Client: The target is a bacterial putative pyridoxamine 5'-phosphate oxidase-related FMN-binding protein.

Target sequence: MDLTDALTWAAKRKHGVLITIRSDGRPQSSDIVYGIRDGLFEISVTNGRAKTANMRRDPRVVLHLTDPATWSYVSFDARAELSESTKRAGDATSDLMVDYYAAVAGEPHPDLGEYRQAMADEGRLLVRLTPTGAVGQVH

Starting binder: MDYERLAELVRRFMRRMEENFPGDPYARLQAAKQKRRAREALRRRDYEAARRAVRHYYFAYLRPGDDPAAAAVLMDEEVQRLFREIERMLR

In silico complex, binder last:
Amino acid sequence: MDLTDALTWAAKRKHGVLITIRSDGRPQSSDIVYGIRDGLFEISVTNGRAKTANMRRDPRVVLHLTDPATWSYVSFDARAELSESTKRAGDATSDLMVDYYAAVAGEPHPDLGEYRQAMADEGRLLVRLTPTGAVGQVH
Amino acid sequence: MDYERLAELVRRFMRRMEENFPGDPYARLQAAKQKRRAREALRRRDYEAARRAVRHYYFAYLRPGDDPAAAAVLMDEEVQRLFREIERMLR
């Protein structure tokens, strides 16, 4: 499947199943909400999640998108890159998270100080997935 | 534009979210703020401010990422319908 067409289809959606590789080689799946910027998937995750540890160890992931209403699906092979975790409101990662919110919401967060502090409290970081291939069926 | 319809949709959105999605501490704080902002905006008939409050309420839960609450909100057809309709009335 053409990767540009797959990304165009994915841009109309926000939910998928992320598949990461556990240390024993078994896949782990989880529901996630993503954004797309510059041909990359972006996901806000917390530092303490299993998927986060898996991607640090092995950046190979699959992102699977399903649309049952149209009998459509696309599965992306991708490579994960993780930012540093937010450690303090105002650090470089909190700037990334502020920019990410604005991109997803279409306007700046109305309470930036509170948002930055929440990102620090949760140890939030930004994951970028570079898609390398797509297989699927879209109707 | 039917502004009374917009106000009713905003109230239904807030009720649906509050009743069905408890949220984490950050989402709860944002929801409380946006609910107050929406109510005040409706009282003074500032419908743009009310729609902005709805948007930020919604995105407090979507913090697009790995939270189960985000997926649950995206899967709730009534929330999605109300959000889309409120956003469509934005000019």
């Amino acid at each position: 499947m053409d990767l540009t067409d797959a990304l165009t289809w994915a841009a109309k959606r926000k939910h998928g199943v992320l598949i990461t590789i556990r240390s024993d080689g078994r896949p782990q799946s989880s529901d996630i909400v993503y954004g797309i910027r510059d041909g990359l998937f972006e996901i806000s995750v917390t530092n303490g999640r299993a998927k986060t540890a898996n991607m640090r160890r092995d950046p190979r992931v699959v992102l699977h998108l399903t649309d049952p209403a149209t009998w459509s699906y696309v599965s992306f092979d991708a490579r994960a890159e993780l930012s540093e975790s937010t450690k303090r409101a105002g650090d470089a990662t909190s700037d990334l998270m502020v920019d990410y919110y604005a991109a997803v919401a279409g306007e700046p967060h109305p309470d930036l100080g509170e948002y930055r502090q929440a990102m620090a409290d949760e140890g939030r970081l930004l994951v970028r997935l570079t898609p390398t291939g797509a297989v699927g069926q879209v109707h | 534009m039917d502004y009374e319809r917009l106000a009713e949709l905003v109230r239904r959105f807030m009720r649906r979210m509050e009743e069905n999605f408890p949220g984490d501490p950050y989402a709860r704080l944002q929801a409380a703020k946006q609910k107050r902002r929406a109510r005040e905006a409706l009282r003074r008939r500032d419908y743009e401010a009310a729609r902005r409050a709805v948007r930020h309420y919604y995105f407090a839960y979507l913090r697009p990422g790995d939270d189960p609450a985000a997926a649950a909100v995206l899967m709730d057809e009534e929330v999605q319908r109300l959000f889309r309709e409120i956003e469509r009335m934005l000019r």

Consultant: All structures and binding effects here are computed with a model, not measured.

Client: The binder's M75, in helix 4, grazes the target's H15. Does M75R help or hurt?

Consultant: Neither, by prediction. Arginine forms a salt bridge with the target's D31, but lost contacts elsewhere, including hydrogen bonds to S44 and T46, may offset it.

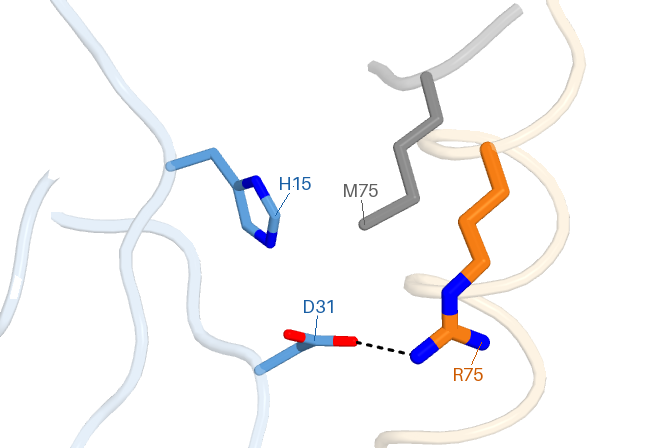
M75R beside the target's H15 and D31, with the old side chain gray, the new orange and target residues blue. Only one of the repeated predictions is pictured each time, with dashes for its possible hydrogen bonds; only those that persist from model to model count as bonds in the text.

Client: R55, in helix 3, forms a salt bridge with the target's E107. What is expected of R55W?

Consultant: Essentially no effect on binding. Tryptophan lies against the target's A105 and E107 and hydrogen-bonds to A105's backbone, perhaps replacing what the bridge provided.

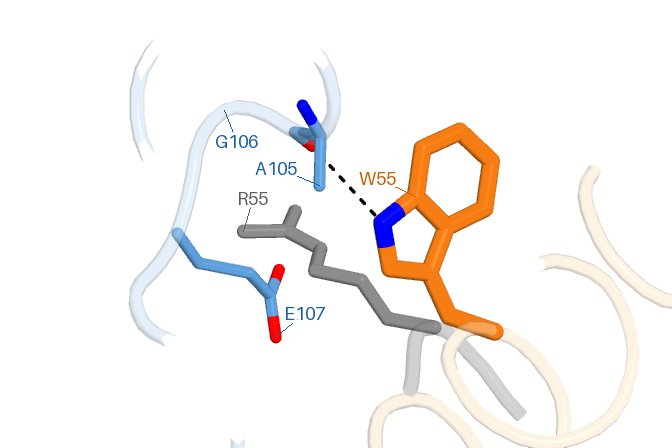
R55W with the target's A105, G106 and E107.

Client: Neighbouring H56 hydrogen-bonds to the target's Y101 and rests against Y101, E107 and P110. Which way does H56F move affinity?

Consultant: Sharply downward, in the model. Phenylalanine touches the target's E107, P108 and P110 but loses Y101, and the binder's Y26 and P64 lose contacts too. The larger ring may fit poorly.

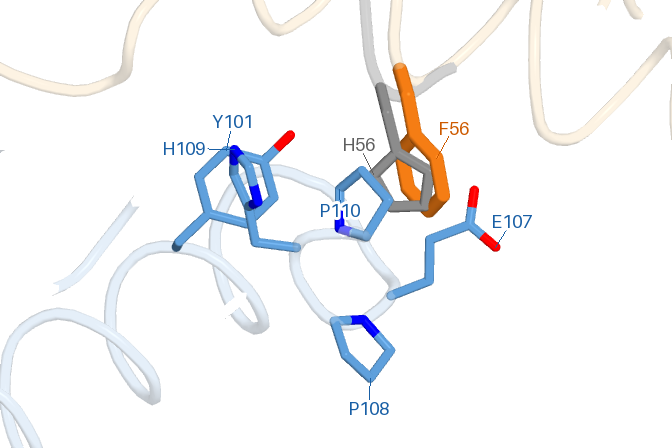
H56F with the target's Y101 and E107 through P110.

Client: G65, in a loop, makes a backbone hydrogen bond with the target's V33. What is the consequence of G65A?

Consultant: Predicted binding is unaltered. Alanine trades that bond for packing against V33, and neighbouring polar contacts reshuffle, apparently evening out.

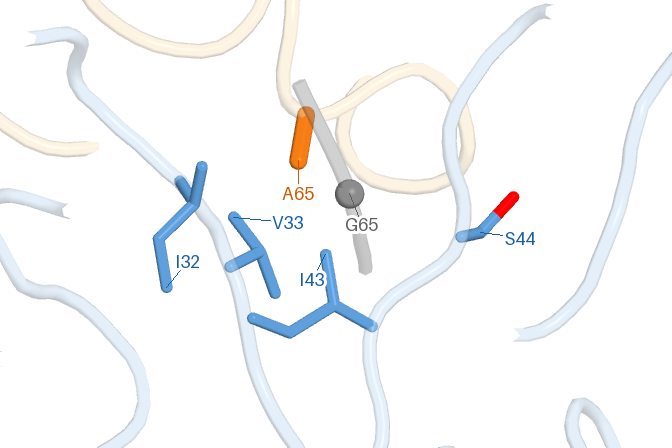
G65A with the target's I32, V33, I43 and S44.

Client: R63, in helix 3, forms a salt bridge with the target's E122 but sits near its positive R124. Does R63L improve on the starting design?

Consultant: Yes, it is a predicted improvement and becomes the current lead. Leucine nestles against the target's Y100, Y101 and V104. The binder's G65 and D66 gain hydrogen bonds to S44 and T46, while P64 loses contacts. Covering this hydrophobic patch and removing repulsion probably outweigh the lost bridge.

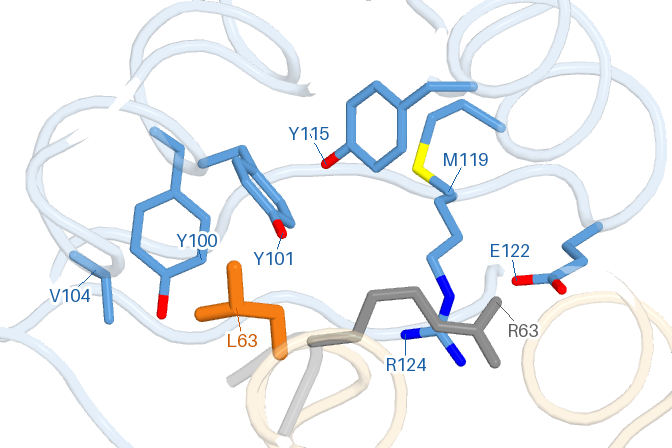
R63L with the target's Y100, Y101, V104, E122 and R124.

Client: The loop residue D66 hydrogen-bonds to the target's S44 and T46, touches V45, and forms salt bridges with R49 and R124. Does D66Y help or hurt?

Consultant: It is predicted to hurt. Tyrosine only brushes R124, and the network is gone. A compact, negative side chain likely suits this site flanked by arginines better than a bulky, neutral ring.

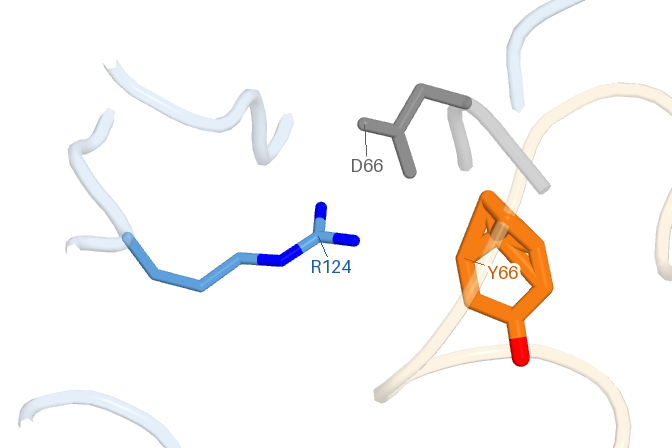
D66Y near the target's R124, with the old binder overlaid on the new pose.

Client: A71, in helix 4, rests against the target's D31. What should I expect from A71P?

Consultant: No real change in predicted binding. Proline also reaches the target's H15 and V33, while the binder's F59 loses Y101. The extra packing brings no evident net gain.

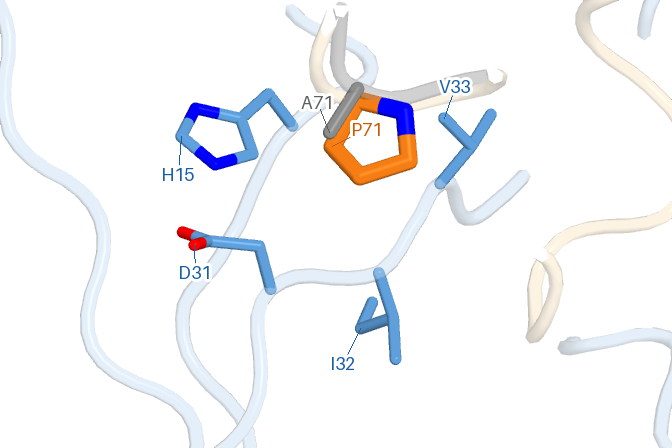
A71P with the target's H15, D31, I32 and V33.

Client: In the current lead, M75 leans on the target's H15. Where does affinity go with M75D?

Consultant: It stays put in the model. Aspartate hydrogen-bonds to H15 instead. With either charge tolerated, this position seems undemanding.

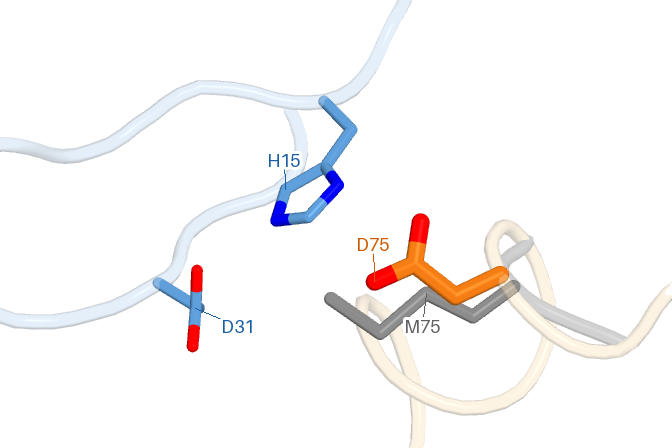
M75D with the target's H15 and D31.

Client: D24, in a loop, lies near the target's E122, also negative. How does the D24K variant fare?

Consultant: Its computed binding is unaltered. Lysine sits near the target's positive R49 and R124, probably exchanging one repulsion for another.

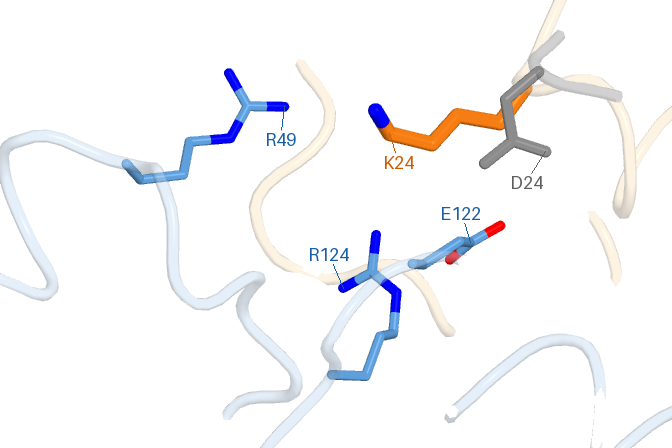
D24K with the target's R49, E122 and R124.

Client: H56 now hydrogen-bonds to the target's Y101 and E107 and touches P110. Does H56Y beat the current lead?

Consultant: No, it is a predicted step backward. Tyrosine keeps only the P110 contact. As with phenylalanine, a six-membered ring may be too bulky here.

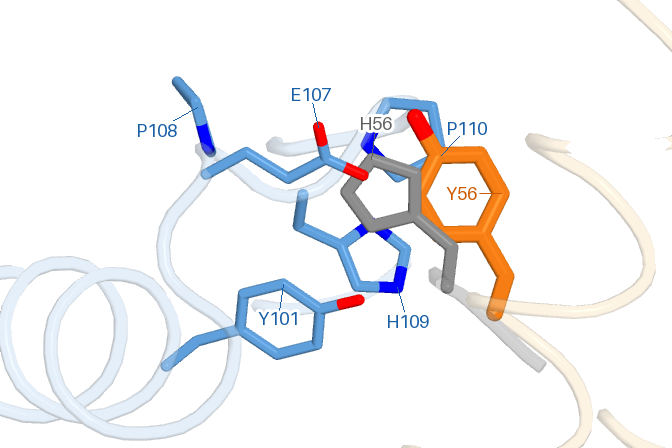
H56Y with the target's Y101 and E107 through P110.

Client: Does replacing that same histidine with serine, H56S, help or hurt?

Consultant: Neither, the model says. Serine also keeps only the target's P110, so losing the hydrogen bonds cannot alone explain the aromatic variants. Size is the likelier problem.

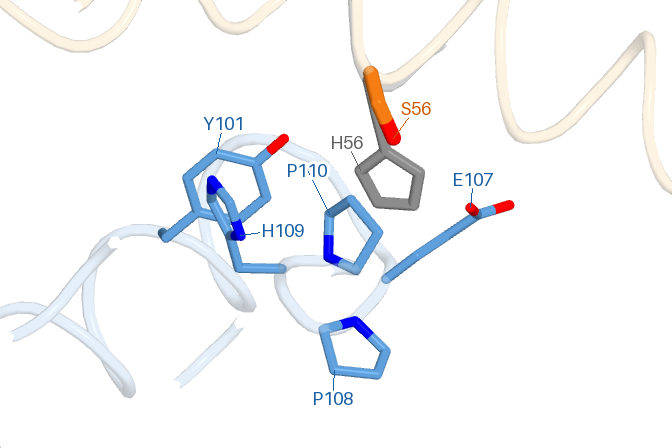
H56S with the target's Y101 and E107 through P110.

Client: R91, the binder's last residue, has no lasting contact with the target. What would R91E do?

Consultant: It is expected to have no effect. Glutamate finds no partner either, so the charge reversal is probably too remote to matter.

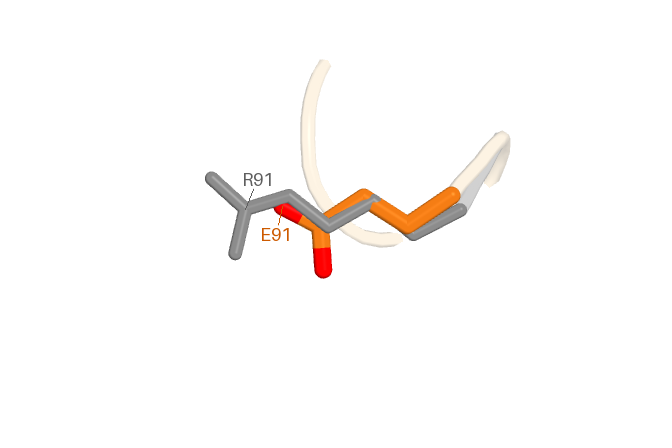
R91E, with no target residue close enough to draw.

Client: L74, in helix 4, sits against the target's K14, H15 and V33. Which way does L74F shift affinity?

Consultant: Predicted affinity holds level. Phenylalanine keeps K14 and H15 but loses V33, suggesting some latitude in hydrophobic shape.

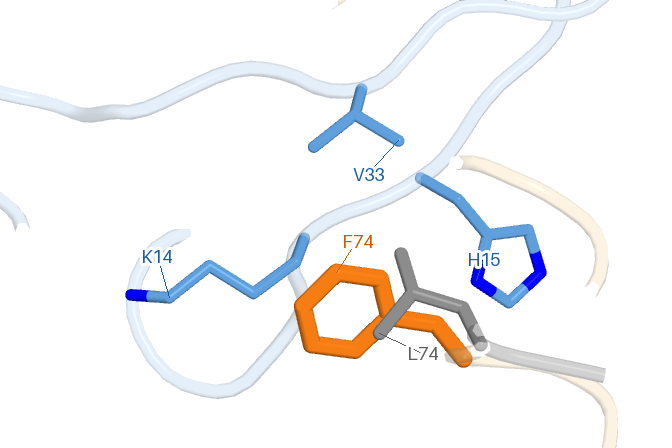
L74F with the target's K14, H15 and V33.

Client: F59, in helix 3, contacts the target's K14, Y101, V104 and A105. What follows from F59K?

Consultant: Greatly reduced binding is predicted. Lysine still reaches Y101, V104 and A105 and hydrogen-bonds to V104's backbone, but the binder's R51 and R55 lose their links to the target's E107 and A105. A charged, flexible chain probably covers this hydrophobic surface poorly.

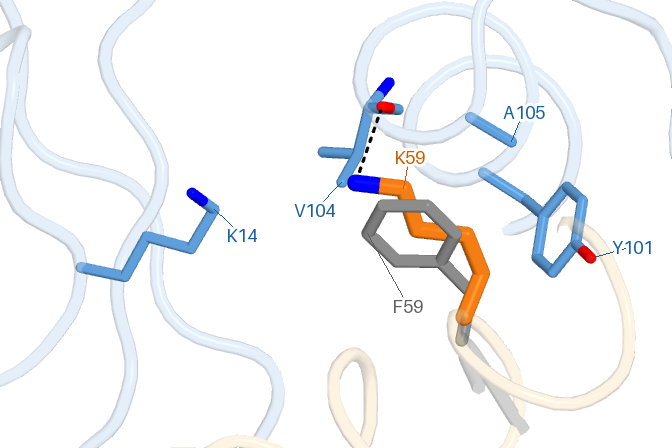
F59K with the target's K14, Y101, V104 and A105.

Client: Back to D24, near the target's negative E122. Is D24T better than the current lead?

Consultant: Yes, a predicted improvement, and it is carried forward. Threonine only skims the target's E122 and R124, and the binder's H56 loses its hydrogen bond to E107. The gain plausibly comes from neutrality, which avoids the repulsion that both aspartate and lysine face.

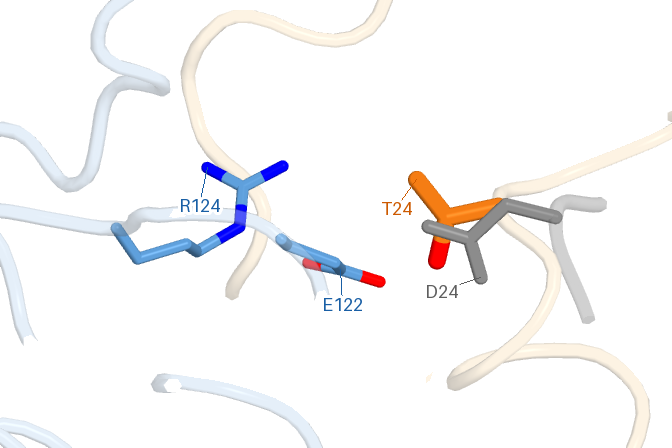
D24T with the target's E122 and R124.

Client: P25, in helix 2, makes no persistent target contact. Does P25N help or hurt?

Consultant: Neither, by prediction. Asparagine makes none either, which likely explains the indifference.

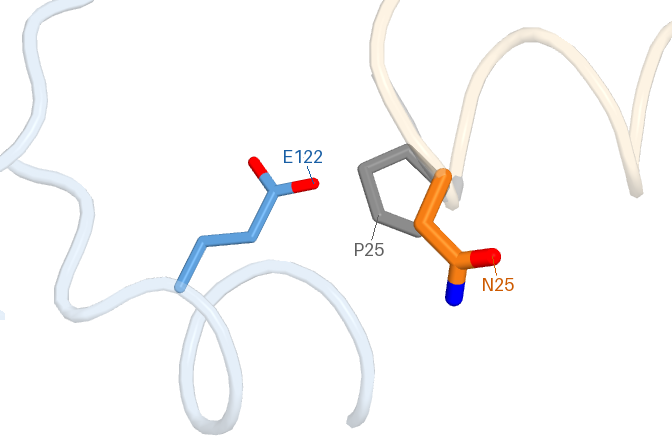
P25N near the target's E122.

Client: Which design is best overall?

Consultant: The one combining the substitutions R63L and D24T. It is predicted to bind far better than the starting design, with a confidently modelled interface.

Final binder: MDYERLAELVRRFMRRMEENFPGTPYARLQAAKQKRRAREALRRRDYEAARRAVRHYYFAYLLPGDDPAAAAVLMDEEVQRLFREIERMLR

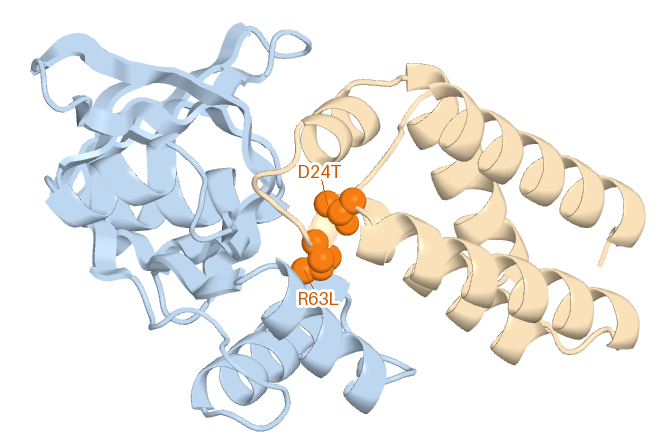
The final complex, with the target pale blue, the binder pale orange and the changed side chains as orange spheres.

Client: What does this target want from a binder?

Consultant: The predictions favor hydrophobic side chains at binder positions 59 and 63, phenylalanine and leucine here, over the target's Y100, Y101, V104 and A105. They favor aspartate at 66, engaging the target's T46, R49 and R124, and a neutral residue such as threonine at 24, where the target presents both charges. Position 56 accepts histidine or the smaller serine.

The binder's Y26, Q30, K33 and R37 also contact the target between H109 and A118, but their preferences are untested. Binder positions 25, 55, 65, 71, 74, 75 and 91 tolerate the substitutions tried, without gain. The predictions argue against phenylalanine or tyrosine at 56, positive charge at 59 or 63, either charge at 24, and exchanging aspartate 66 for a bulky, neutral ring.